Scientist: The target is a ketosteroid isomerase from Phyllobacterium endophyticum, and the binder is a 68-residue minibinder.

Target sequence: MIFTILTKGRTILVVGTLFCLTSHPATSQAESTTNSQEVQAKRNKQIVTAAFDRWADGSSDFFNEMLAPDIEWTVEGSGPNAATYRGREAFMSGAVRPFVSRLRIPVRPLSKRLWADGDHVIINWEGEAIAQDGRPYRNRYVWIFRMAGGKATEVNAFLDLAPYDDVLRRIPAPGEEGAQ

Starting binder: SELVESMIEFYRMFRRRRRRASSSDDDDDDDVEHVTAESPKRWLKRYAKKYGNEEDYEAFMKFLDSQE

Predicted structure:
Amino acid sequence: MIFTILTKGRTILVVGTLFCLTSHPATSQAESTTNSQEVQAKRNKQIVTAAFDRWADGSSDFFNEMLAPDIEWTVEGSGPNAATYRGREAFMSGAVRPFVSRLRIPVRPLSKRLWADGDHVIINWEGEAIAQDGRPYRNRYVWIFRMAGGKATEVNAFLDLAPYDDVLRRIPAPGEEGAQ
Amino acid sequence: SELVESMIEFYRMFRRRRRRASSSDDDDDDDVEHVTAESPKRWLKRYAKKYGNEEDYEAFMKFLDSQE
């Protein structure tokens, strides 16, 4: 559908057609790869969404369900509790159980929003808890998961470390971990 | 008890946030999913049963009945 808009006075014949022979196979492969990544991203998003929803309802253990045993979890930011944990058990024992032990009512999700691209899933979520001293704890999180085989193998976790650090600083550990 | 008081406060915080979210134009943010009110209620009932005593459970159940 070439145009008739340029009929005002002069016909300019552009004879150029060019052969870009080399682009056809590469373009087809790039499109096929992109479609496969879209399917992968949708599948990964569904997996993370379902696990998060089960955790929000209290019927599953999100970290044991979603994290690969050799996960690398980075708590981003600065301060005493920003760290990288290598291994699911190192993450559970170094980050999760110590924080949960300071809570009377554990962190419960209030909302979530997810994106996915290729093998990555991003979840932005809000949570609330009650600390052992009865004071509320609230935070907003962004977890960026790299997925392989239906599990997260790397996580970059962003949260407000000011209230997080405050809970850990003001509430003593109860002696035994109460993450049950 | 302190546990029951904390559970009640937590439920009230959740309900206040849900009412505020409902009064805004939630349809404009179709990617955000809010946890339903039943999810905290179910979770808190199980939590009270697992970690509370009978008095804690009964007190929380009485509170929930007063919210309907």

Where does it sit?

Colleague: Mainly on the target's strands at R108–R113 and E126–I130, the neighbouring R104–P106 loop, and a patch around D57. The binder meets them with its first two helices and the loop between. All structures and binding changes here are a computational model's predictions, not measurements.

Scientist: Starting from that binder, how does the mutant with E2D, M13Q and W43E fare?

Colleague: It ranks far worse, with no reliable pose. In the start, E2 forms a salt bridge with target R104, M13 touches target E128, I130 and P136, and W43 rests on target G58, I105, P106 and R108. Making greasy side chains polar may spoil that packing.

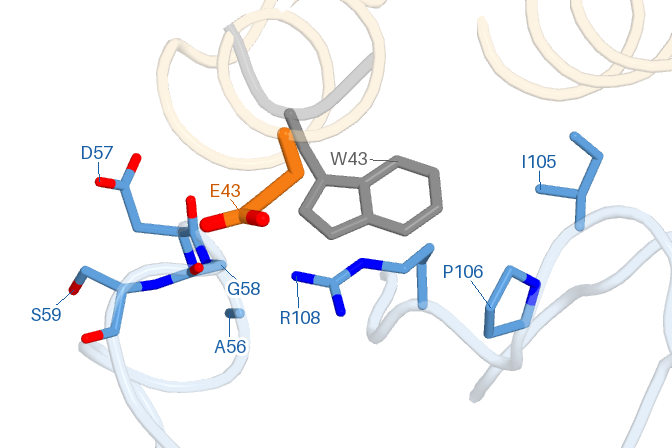
W43E overlaid on the earlier pose near target I105, P106 and R108, with the old side chain gray, the new orange and target residues blue. The close-ups each come from a single predicted structure, whose polar contacts are dashed; the text counts only contacts that most of the models share.

Scientist: What about V32A and E33Y in the loop, with Y51W in helix 2?

Colleague: That is a poorer predicted binder than the start, and its placement is uncertain. Shrinking V32 could weaken its contact with target R113, and tyrosine cannot keep E33's salt bridge to target K112. Y51 has no steady contact to lose.

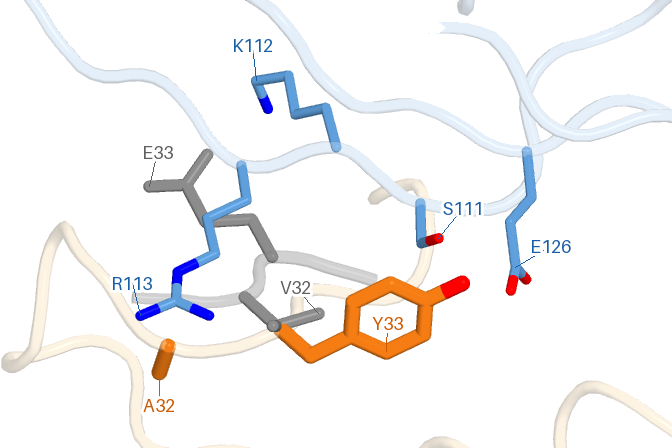
E33Y and V32A overlaid on the earlier pose beside target K112 and R113.

Scientist: And S39T, W43F and Y47H, all in helix 2?

Colleague: These rank far better and become the running best. T39 loses serine's hydrogen bond to target A56. F43 keeps target P106 and R108, H47 retains the hydrogen bond to target R104's backbone, and binder L44 now reaches target I105. Smaller rings may let the helix settle better, though no mutation is isolated.

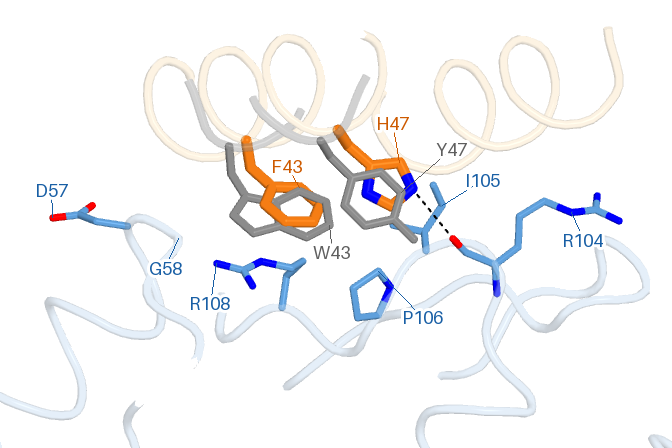
W43F and Y47H near target R104, I105, P106 and R108.

Scientist: Suppose we add M7A in helix 1 and H34F in the loop?

Colleague: Predicted binding is much weaker, with no dependable pose. M7 only grazes target I105 and H34 lies against target S111, so the contacts explain little.

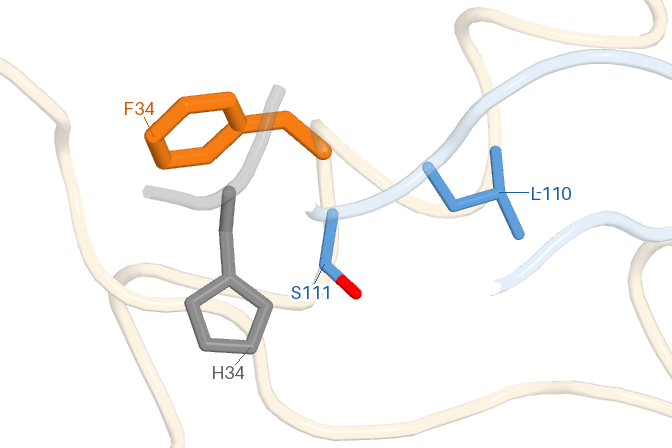
H34F overlaid on the earlier pose beside target L110 and S111.

Scientist: How about M13L in helix 1 with E58A in helix 3?

Colleague: This mutant ranks better, so both carry forward. Leucine stays nonpolar and keeps methionine's contacts with target E128 and P136, while position 58 stays off the interface. Binder R17 also leaves the vicinity of target R140, perhaps easing repulsion.

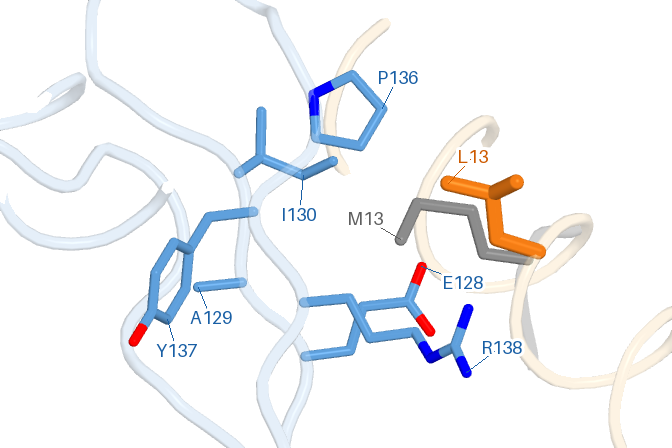
M13L near target E128 and P136.

Scientist: What do F14A, E33D and H34F do?

Colleague: They make a far poorer predicted binder. Alanine gives up F14's packing on target L110, though its backbone bonds to target E128. D33 still pairs with target K112 but sits near the like-charged target D53, and F34 keeps target S111. The missing ring at 14 is a plausible cost.

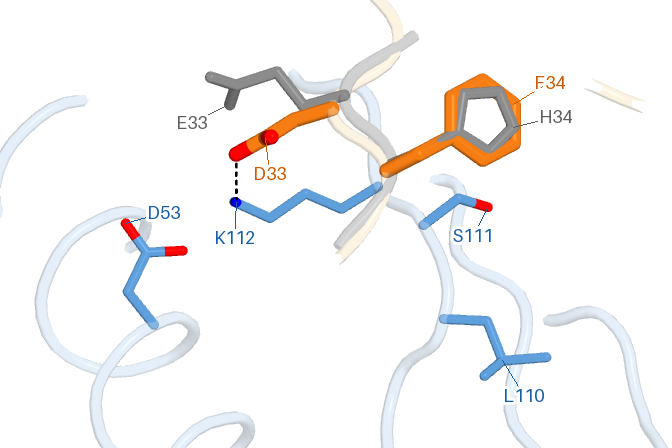
E33D and H34F near target D53, S111 and K112.

Scientist: And F14A with A59E in helix 3?

Colleague: Far worse than the running best, and the model cannot place it reliably. A59 has no steady target contact, so this adds to the suspicion that target L110 needs covering by F14.

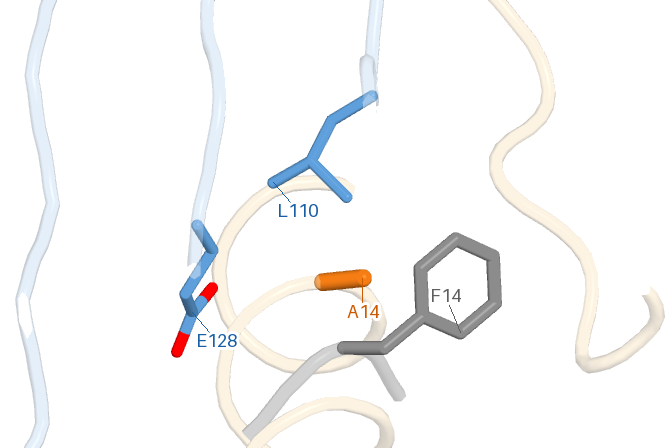
F14A overlaid on the earlier pose near target L110 and E128.

Scientist: What happens with E2P, M7A and E9L in helix 1?

Colleague: The ranking drops sharply, leaving no trustworthy pose. Proline cannot keep E2's salt bridge to target R104, and leucine replaces a glutamate lying against target I130. M7A recurs in another poor mutant, so methionine might support the binder's own fold.

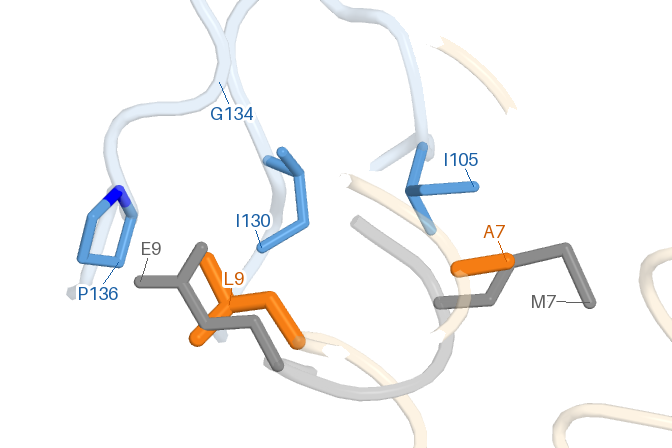
E9L and M7A near target I105, I130 and P136.

Scientist: Then E2D, V35P and F43L?

Colleague: That mutant is predicted to bind far more weakly, without a settled pose. Loop residue V35 makes a backbone hydrogen bond with target L110, and proline has no amide hydrogen to donate. F43L also removes the ring against target P106 and R108, while E2D shortens the reach to target R104.

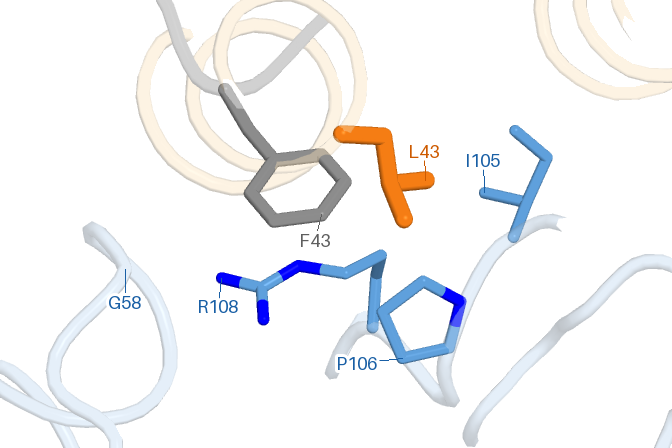
F43L overlaid on the earlier pose near target P106 and R108.

Scientist: How about E2P and R18L in helix 1, with D29N in the loop?

Colleague: It ranks better and takes over as the running best. P2 loses the salt bridge to target R104, which seems dispensable. Unlike the arginine, L18 packs against target L110, as binder R17 now does, and F14 gains target R108 and P109. L13 loses target E128, and N29 makes no steady contact. Better burial of target L110 may explain the gain.

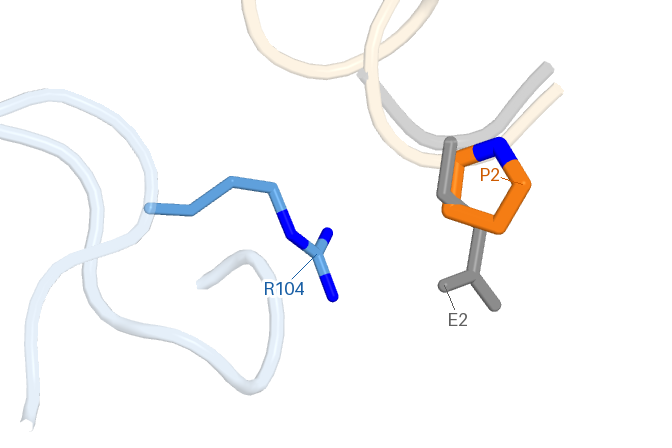
E2P beside target R104.

Scientist: What of D31Y and H47D?

Colleague: They rank much worse, and the pose is unresolved. Tyrosine cannot make D31's salt bridge with target R113. Aspartate replaces a histidine that touches target I105 and bonds to target R104's backbone, where a carboxylate is probably a poor substitute.

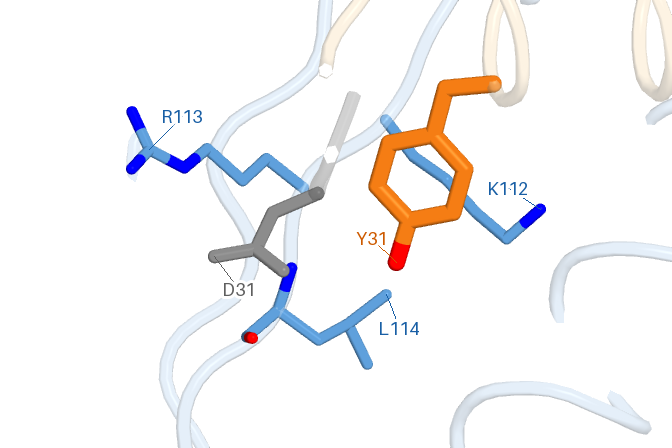
D31Y overlaid on the earlier pose beside target R113.

Scientist: And S6W, F10M and L18I along helix 1?

Colleague: A much poorer predicted binder results, with no clear placement. Tryptophan may crowd the spot where S6 hydrogen-bonds to target R104. F10's ring nestles among target I105, R108, E128, A129 and I130, which flexible methionine may fill less well. Isoleucine also reshapes the side chain facing target L110.

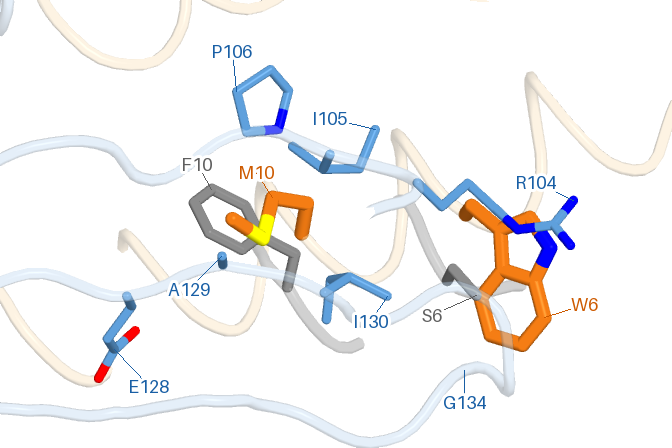
F10M and S6W overlaid on the earlier pose near target R104, I105 and I130.

Scientist: Where do E9Q, L13F and R42L land?

Colleague: Far below the running best. Q9 gains a hydrogen bond to target G134's backbone and F13 keeps target P136, but L42 merely touches target D57 where arginine forms a salt bridge. Losing that charge pair may outweigh the new contacts.

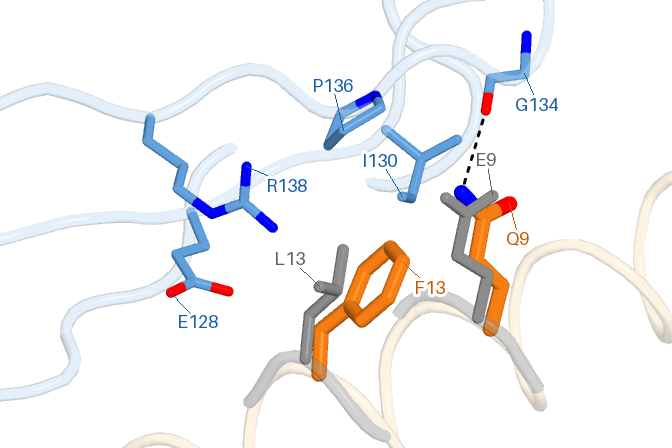
E9Q and L13F near target I130, G134 and P136.

Scientist: What about E9L, F10Y and H34Y?

Colleague: These rank worse. L9 leans on target I130 and Y34 keeps target S111, but Y10 loses target R108, and binder F14 loses target R108 and P109. The added hydroxyl at 10 may disturb how helix 1 sits.

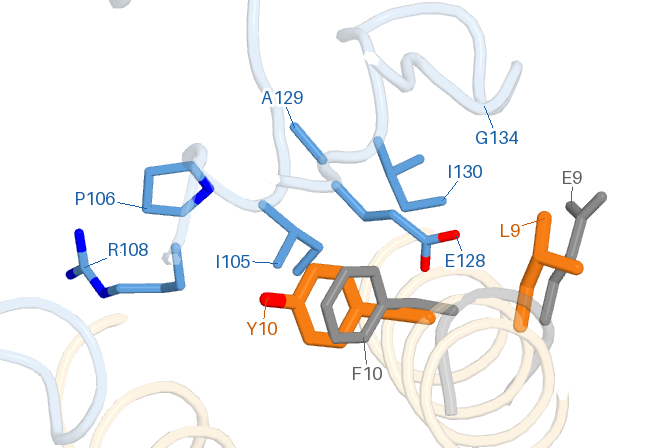
F10Y and E9L near target I105, R108 and I130.

Scientist: And R17E, R42M and F43N?

Colleague: Binding is predicted to be far weaker, and no firm pose emerges. R17 pairs with target E126 and E128, which glutamate would likely repel. The mutant also gives up R42's charge partnership with target D57 and F43's ring against target P106 and R108.

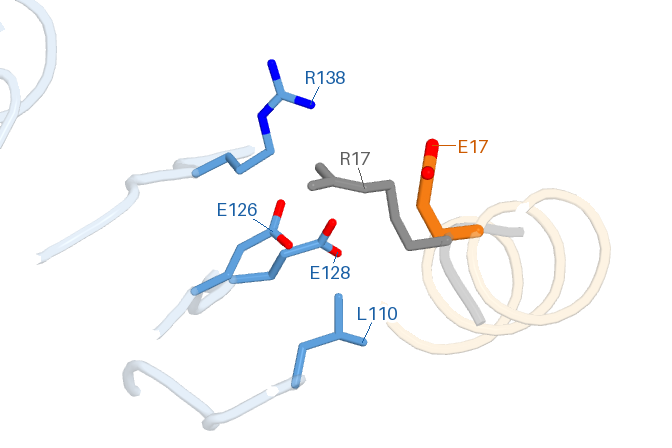
R17E overlaid on the earlier pose near target E126, E128 and R138.

Scientist: How does H34F do with F60I and M61T in helix 3?

Colleague: This is a better predicted binder, and all three are kept. F34 covers target L110 as well as S111, while positions 60 and 61 stay off the interface. Binder F14 gains target E128 and H47 gains target P106, although R17 loses its bridge to target E128. The helix 3 mutations may contribute, but the earlier H34F mutants now look more likely to suffer from their accompanying mutations.

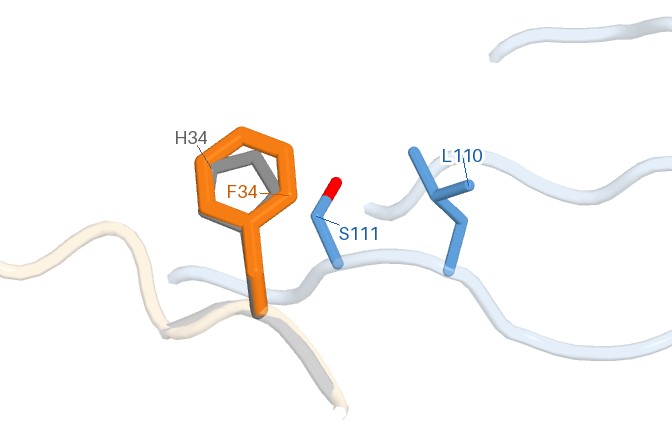
H34F beside target L110 and S111.

Scientist: What about P2R with R46K?

Colleague: It ranks far worse. R2 brings positive charge near target R104, and binder F14 loses its packing on target E128. K46 keeps arginine's hydrogen bond to target D57's backbone, so repulsion at position 2 is a plausible cause, though untested alone.

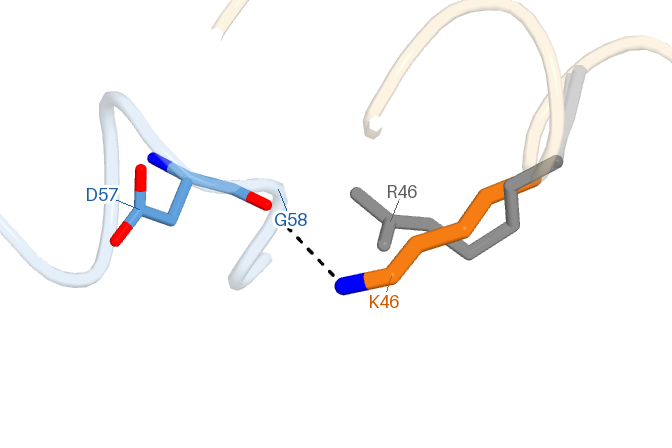
R46K near target D57 and G58.

Scientist: Which design is best overall?

Colleague: The one combining E2P, M13L, R18L, D29N, H34F, S39T, W43F, Y47H, E58A, F60I and M61T. It ranks far better than the start, with a confidently predicted interface.

Final binder: SPLVESMIEFYRLFRRRLRRASSSDDDDNDDVEFVTAETPKRFLKRHAKKYGNEEDYAAITKFLDSQE

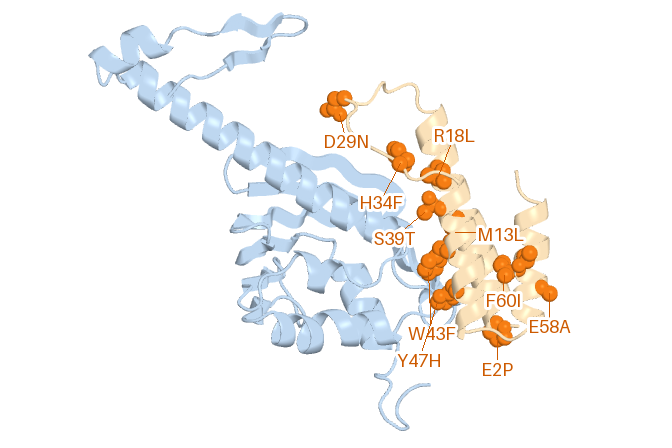
The final complex, with the target pale blue, the binder pale orange and side chains that differ from the start as orange spheres.

Scientist: So what does this target want from a binder?

Colleague: The predictions favor nonpolar cover for target L110, from binder F14, L18, F34 and V35. They favor phenylalanine at 10 against target I105 and I130, phenylalanine at 43 against target P106 and R108, and leucine at 13 by target P136. Binder E33 and V35 hold the target's strand through backbone hydrogen bonds, while S6 and H47 bond to target R104 and R46 to target D57. Opposite charges pair binder R17 with target E126, E33 with target K112, and R42 with target D57.

Because the mutations come in groups, the cautions are inferences. The predictions disfavor alanine at 7 or 14, proline at 35, bulk at 6, loss of the ring at 43, broken charge pairs at 17, 33 or 42, and positive charge at 2 beside target R104.